# Side-chain swaps in a minibinder against an AbrB/MazE/SpoVT family protein

Target, an AbrB/MazE/SpoVT family DNA-binding domain-containing protein from Bacillaceae: MIFYKKISKTGQINLPKEICTELNLIDGEYLFIYKHQNSIVIEKQHENVTFNQCIFRNGKVSIPVELRKLTDITQNTLLEVQNKKSNEKIIITPVKDKLLS

Starting minibinder, 93 residues: GYRQILRVAQRIRAAFLEVVRRNPEIDKDLAEDIDFVFRFLEEAARRGASYDDIKALVKSIIGIMEEAEDQRKYFIGVIRRLRDLLRLIDSLQ

Computed backbone of the complex, before any changes:
Amino acid sequence: MIFYKKISKTGQINLPKEICTELNLIDGEYLFIYKHQNSIVIEKQHENVTFNQCIFRNGKVSIPVELRKLTDITQNTLLEVQNKKSNEKIIITPVKDKLLS
Amino acid sequence: GYRQILRVAQRIRAAFLEVVRRNPEIDKDLAEDIDFVFRFLEEAARRGASYDDIKALVKSIIGIMEEAEDQRKYFIGVIRRLRDLLRLIDSLQ
């Protein structure tokens, strides 16, 4: 399932409630967050435990400035948010050509 | 087809903006998040994006409104009209 969201001026994004429920995200837990190609990936587990983490709180996560710079995400960027159930990952992709093709 | 979707989306957005104007207690960041997706919905309709992509945008607006907890009550009428838009799009497929 796919959802569209906007990042806040402080770098926070509200994760869709349906995705949070399906991945059984718990308020206050730390999630791994990293860049993969042109997307940001958020997941509960990762084999490299030295990867950056973000806190999931009140339905939100903060996307680190470094990742926002690498993906060119600003307050004017529409973000596509989806879960991959097979891998239990949340994929956040800046919308560019997908809605225009 | 797309011209009808755009016209309906524009009318619903106008109704949404009137709700925001009449109810200044609505969280401004919430209203901006909603209006941001409305603008992309209109652009998607203008450019002829797939009906599935347009429906996903409409559903996302509904989702933001329904997840708004205490403020959801202001958007009940707008949500109904957005669901009507989903039915319109379904009828065009």

The site comprised the target's N-terminal segment around Y4, K5 and K6, the helical K17, the N76–L78 loop and the C-terminal tail. Helix 2 of the starting binder faced target K6, the loop and L100, while helix 3 faced target Y4, K5, K17 and L99.

All structures and binding outcomes here came from prediction, and none was measured. Each trial made one or more swaps in the best binder so far, termed the parent, and was compared with it.

## Helix 3 and the target's N-terminal strand

Trial 1. The L57Q variant was predicted to bind less well and was dropped. Binder L57, in helix 3, had packed against target Y4 and L99, whereas glutamine yielded no reliable model of the complex. A polar amide probably suited these hydrophobic neighbours poorly.

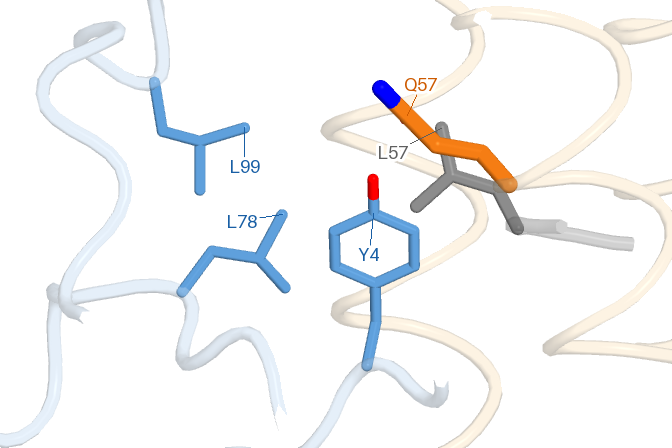
L57Q near target Y4, L78 and L99, with the old side chain gray, the new one orange and target residues blue. Throughout, dashed lines are the polar contacts of just the one model drawn; a bond that most other predictions lack is treated as absent in the text.

Trial 2. Introducing I64T gave a large improvement in predicted binding, and this variant became the parent. In helix 3, isoleucine had only grazed target Y4 and K5, and threonine likewise grazed F3 and K5. Elsewhere, binder V37 gained packing on target Y4, D29 paired with target K60, and D33 hydrogen-bonded to target N14, while salt bridges to target K5 and K6 disappeared. The smaller, more polar residue may have let the helices settle better, but its own contacts did not explain the gain.

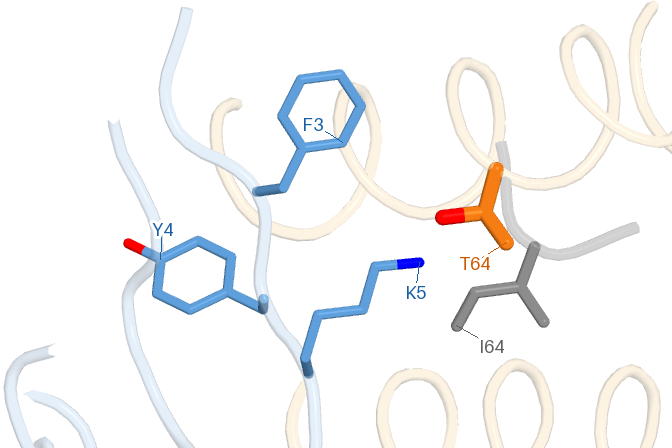
I64T beside target F3, Y4 and K5.

Trial 3. Compared with the parent, the binder carrying D53R/A56I showed a loss of predicted affinity and was set aside. In helix 3, R53 kept the packing on target L99 and added a hydrogen bond to Y4 and a salt bridge with E80, while I56 packed on target I2 and Y4, the latter barely reached by alanine. However, the contacts newly made by binder D29, D33 and V37 in trial 2 were lost. The added bulk may have disturbed the fit.

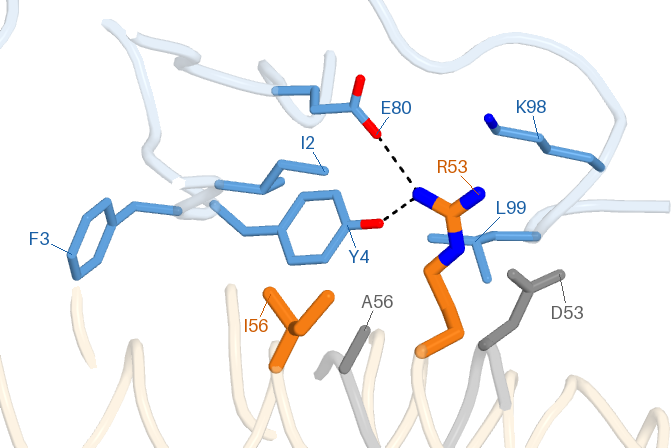
D53R/A56I with target I2, F3, Y4, E80, K98 and L99.

## Across helices 2 and 3

Trial 4. With V37L/R47K/T64I, predicted binding deteriorated sharply, and the parent was retained. In helix 2, L37 packed on target Y4 as valine had, but K47 gave up arginine's packing on target L100 and only brushed S101. I64 made marginal contact with target K5. Undoing the favorable swap of trial 2 was a plausible cause, although the shorter reach of lysine could have contributed.

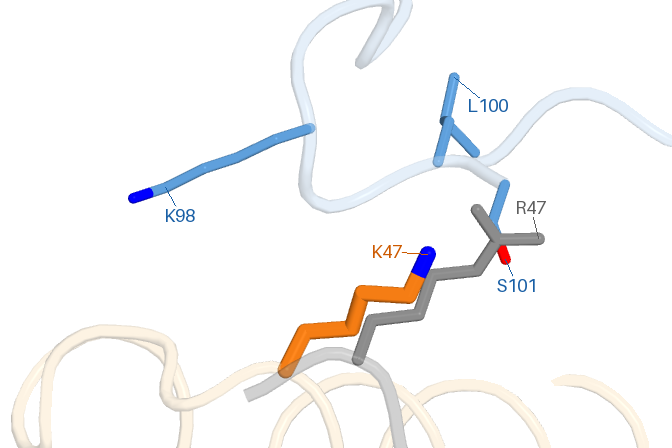
R47K near target K98, L100 and S101.

Trial 5. V37L/G63S/E67D produced tighter predicted binding, and all three swaps were carried forward. L37 stayed on target Y4, and S63 in helix 3 packed on target F3, which glycine had scarcely reached. D67 hydrogen-bonded with the backbone at target K17 without sitting close to the like charge of target E18, as glutamate had. Binder T64 also gained a hydrogen bond to target K5, and D33 regained its salt bridge with K6. Better packing and less repulsion may both have helped, but no swap was isolated.

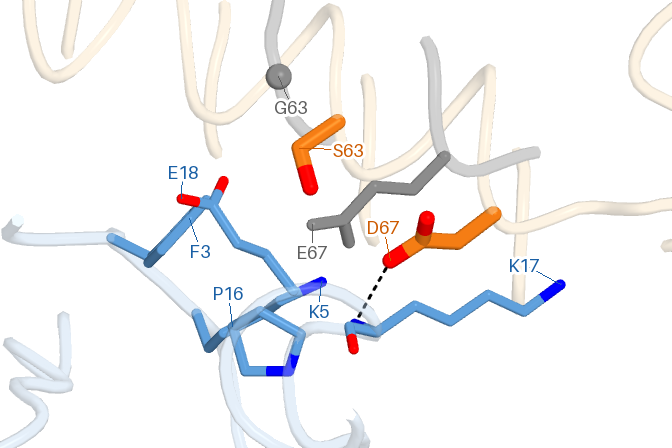
E67D and G63S with target F3, K5, P16, K17 and E18.

Trial 6. The D33W/F36Y/D53W variant was predicted to bind far less well and was discarded. In helix 2, W33 traded the salt bridge with target K6 for packing on K5, K6 and L78, and Y36 left target K6, N76 and L78 for L100. W53 packed on and hydrogen-bonded to target Y4. The binder shifted, losing the contacts of its L37 with target Y4 and its T64 with target K5. Together, the larger side chains apparently did not fit the original arrangement.

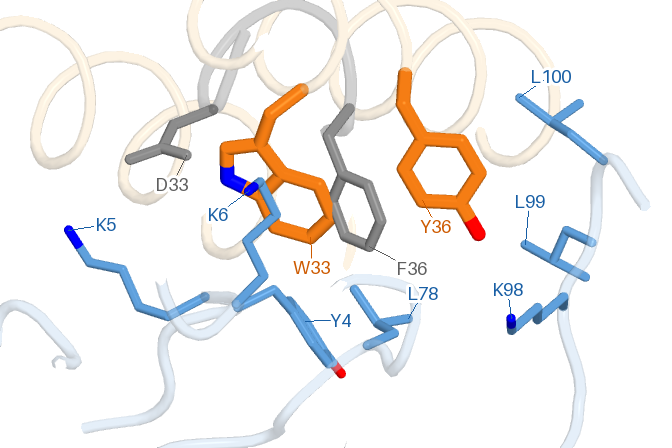
F36Y and D33W among target Y4, K5, K6, L78, K98, L99 and L100.

Trial 7. Introducing F40L led to a decline in predicted binding, so it was not kept. The helix 2 phenylalanine had packed on target L78 and L99, whereas leucine made only glancing contacts there and with L100. The binder moved and, despite new salt bridges, lost packing on target Y4 and N76. A flat ring may have filled this space better than a branched chain.

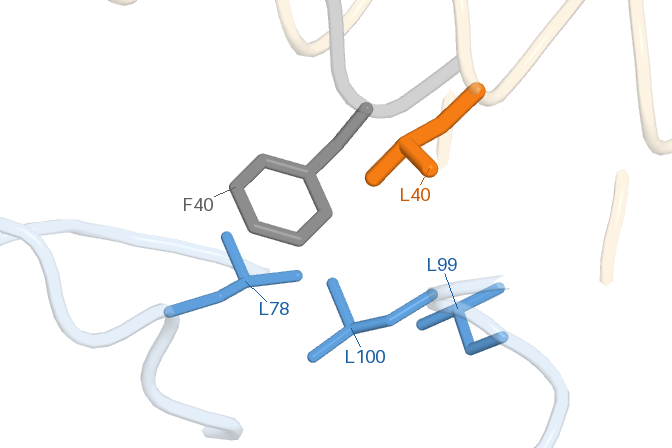
F40L facing target L78, L99 and L100.

Trial 8. Relative to the parent, the binder carrying S60D/D67E/E69N showed a large loss of predicted affinity and was rejected. No dependable complex was obtained. In the parent, binder S60 in helix 3 had hydrogen-bonded to the backbone of target Y4, D67 had engaged target K17, and E69 in the following loop had formed a salt bridge with that lysine. Aspartate lacks serine's donor hydroxyl and asparagine lacks glutamate's charge, so either could have mattered, as could the longer residue at 67.

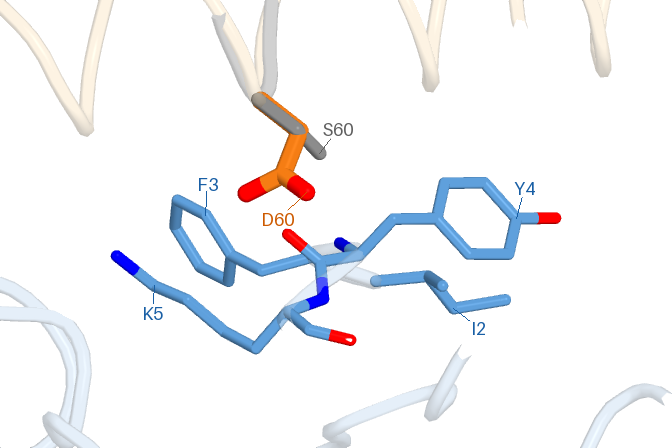
S60D laid onto the parent's pose, beside target I2, F3, Y4 and K5.

Trial 9. With L37A/R47V/T64S, predicted binding deteriorated greatly, and the parent stood. This variant also lacked a trustworthy bound model. Binder L37 and R47 had packed on target Y4 and L100, respectively, and T64 had hydrogen-bonded to target K5. Shortening all three probably removed too much contact surface, although their separate shares were unknown.

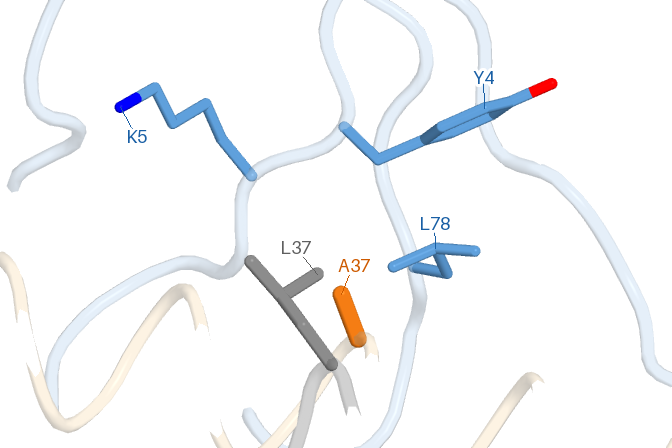
L37A near target Y4, K5 and L78.

## Binder position 36 and the target's N76–L78 loop

Trial 10. F36I produced much looser predicted binding and was not adopted. Phenylalanine had spanned target K6, N76 and L78 from helix 2, but isoleucine reached only K6. A backbone hydrogen bond between binder D67 and target K17 also disappeared. Hydrophobicity alone seemed insufficient without the ring's reach.

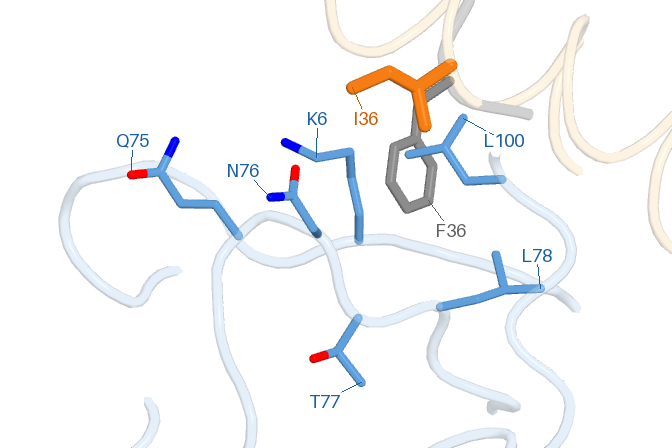
F36I with target K6, Q75, N76, T77, L78 and L100.

Trial 11. The F36L variant was predicted to bind far more weakly and was dropped. Leucine also retained only target K6, and binder D67 and E69 lost their polar contacts with target K17. Since leucine favors helices more than isoleucine does, the shared failure to reach the target's loop was a likelier cause than helix stability.

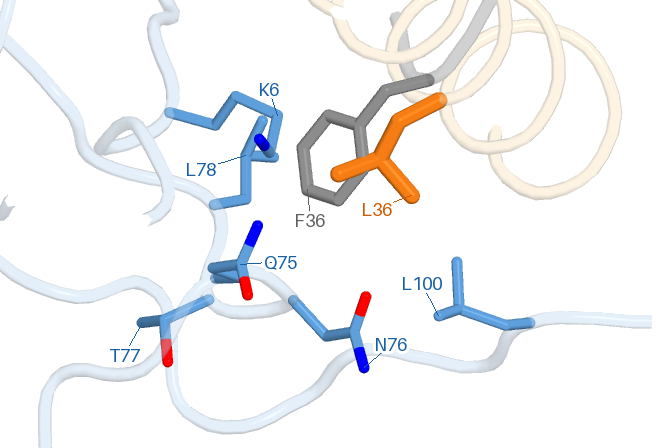
F36L with target K6, Q75, N76, T77, L78 and L100.

Trial 12. Introducing F36S brought a decline in predicted binding, and F36 was retained. Serine, too, touched target K6 and missed N76 and L78. The loss was smaller than with isoleucine or leucine, perhaps because binder R47 gained a hydrogen bond to the backbone of target K98 and A49 packed on target L99.

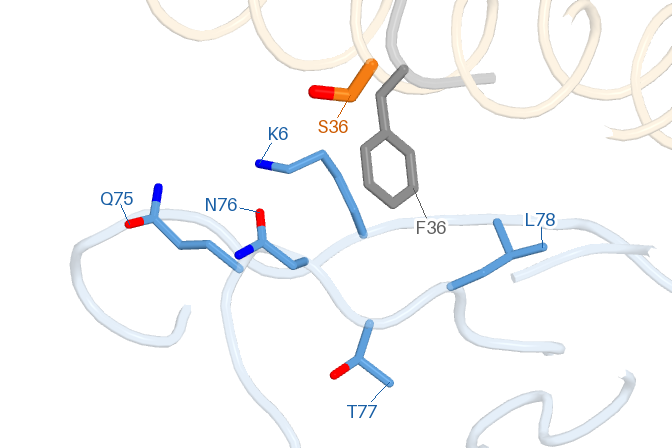
F36S with target K6, Q75, N76, T77 and L78.

## Helix 2 and the target's C-terminal tail

Trial 13. Compared with the parent, the binder carrying F40H/D53T showed a gain in predicted affinity and replaced it. H40 kept the packing on target L78, though not on L99, which T53 now contacted more fully than aspartate had. Histidine preserved the flat ring that leucine had lacked, and uncharged threonine plausibly suited the hydrophobic neighbour. The gain could not be assigned to either swap alone.

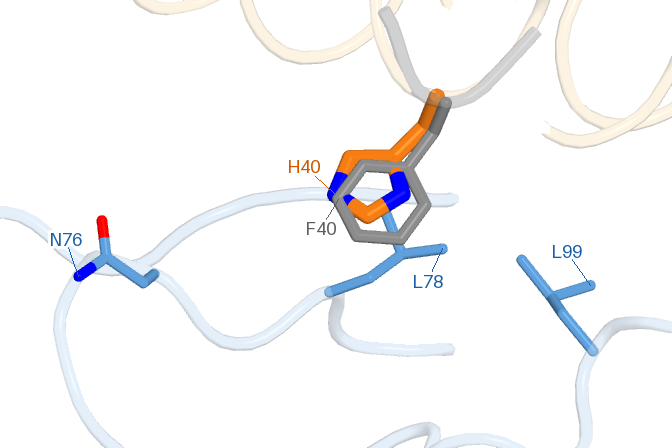
F40H near target N76, L78 and L99.

Trial 14. With E43K, predicted binding improved, giving a new parent. The helix 2 glutamate had hardly contacted target L100, whereas lysine packed on S101. Binder H40 and R47 gained hydrogen bonds to the backbones of target L100 and K98, respectively, and R47 moved its packing from L100 to L99. A positive charge may have suited the carboxylate ending the modelled target chain, helping the tail settle against helix 2.

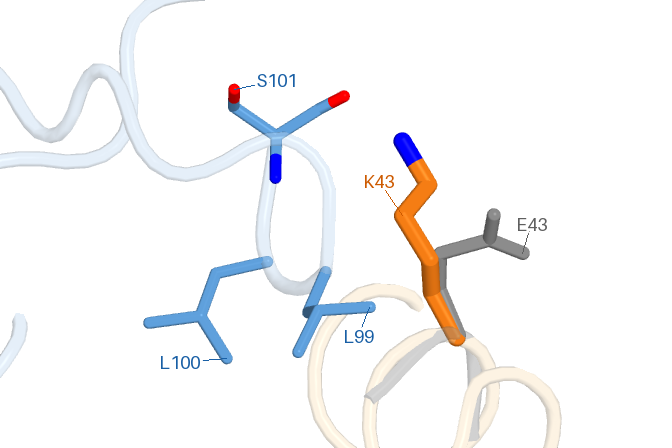
E43K beside target L99, L100 and S101.

## Contacts around target K6, K17 and L100

Trial 15. E32Y/D33Q/D67W produced looser predicted binding and was set aside. In helix 2, Y32 packed on target K6, which glutamate had only skimmed, and Q33 kept its packing there but lost the salt bridge. W67 still lay against target K17 but lacked aspartate's hydrogen bond to its backbone, and binder K59 left target M1. Removing three acids from around target lysines may have cost more than the aromatic packing returned.

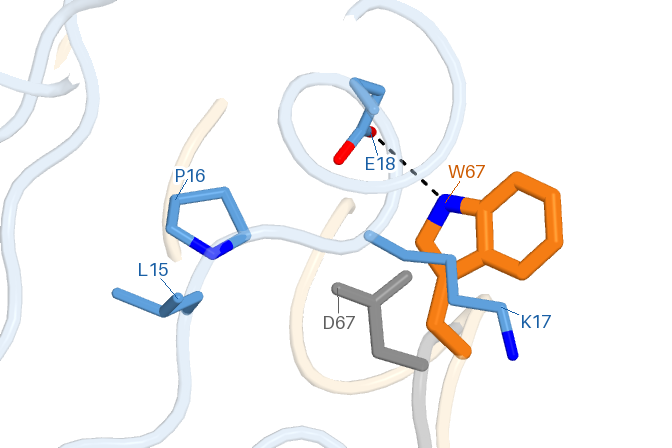
D67W beside target L15, P16, K17 and E18.

Trial 16. The D33P variant gave neither gain nor loss in predicted binding, so the parent was kept. Proline preserved the packing on target K6 without the salt bridge. That ion pair therefore appeared dispensable, which suggested that the decline in trial 15 owed more to the other swaps.

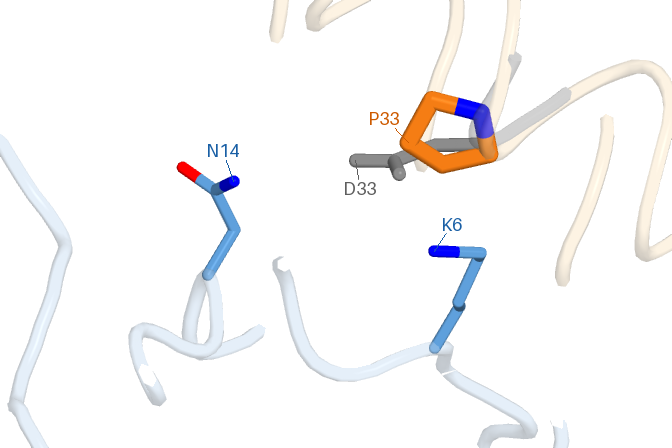
D33P near target K6 and N14.

Trial 17. Introducing A49G caused a decline in predicted binding, and alanine was retained. From the loop between helices 2 and 3, alanine had lightly touched target L99 and L100, while glycine made no persistent contact. Binder H40 and T53 also lost their contacts with target L100. The missing methyl group or a more flexible loop may have loosened the hold on the tail.

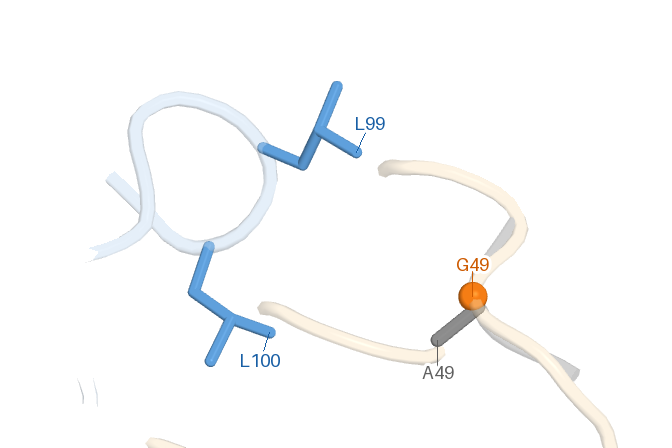
A49G near target L99 and L100.

Trial 18. Relative to the parent, the binder carrying F36K/D67N showed a large loss of predicted affinity and was rejected. No convincing complex emerged. K36 replaced the ring that had packed on target K6, N76 and L78, probably placing a positive charge near K6, and N67 removed the acid beside target K17. The earlier single swaps made the loss of F36 a likely contributor.

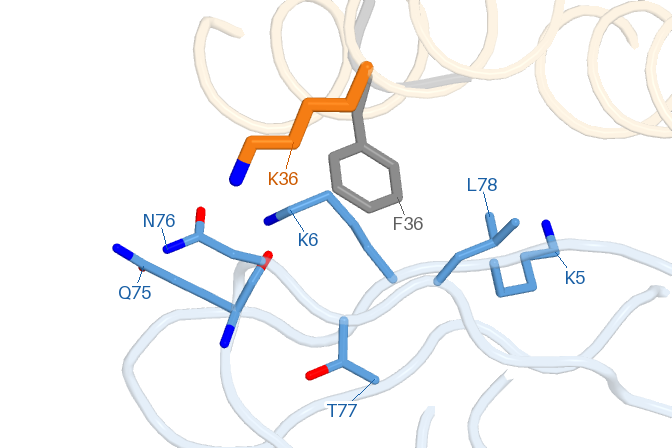
F36K laid onto the parent's pose, with target K5, K6, Q75, N76, T77 and L78.

## What the predictions favored at this site

The best design overall was the trial 14 binder, carrying V37L/F40H/E43K/D53T/G63S/I64T/E67D. It had a confidently modelled interface and was predicted to bind far better than the starting design.

Final sequence: GYRQILRVAQRIRAAFLEVVRRNPEIDKDLAEDIDFLFRHLEKAARRGASYDTIKALVKSIISTMEDAEDQRKYFIGVIRRLRDLLRLIDSLQ

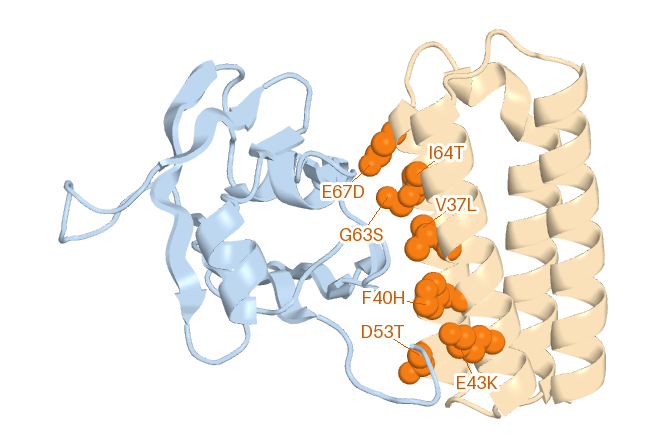
The whole final complex, with the target pale blue, the binder pale orange and side chains that differ from the start as orange spheres.

Against the target's N76–L78 loop, the predictions favored rings: phenylalanine at binder position 36, bridging to target K6, and histidine or phenylalanine at 40. Around target Y4, they favored hydrophobic packing from binder L37 and L57. Along target F3–K5, the preferred binder residues were small and hydroxyl-bearing, namely S60, S63 and T64, with direct evidence only for T64.

At the target's tail, the favored binder offered K43 and R47, a backbone hydrogen bond from H40, and compact A49 and T53. At target K17 it presented the acids D67 and E69, although these were only ever varied alongside other swaps. The salt bridge from binder D33 to target K6 appeared optional.

The predictions argued against replacing F36 with a non-aromatic residue, and against leucine at 40, glycine at 49, glutamine at 57 and isoleucine at 64 of the binder. Combinations that added bulky side chains also fared poorly, even when they made new contacts, so a close fit appeared to matter more than extra bulk.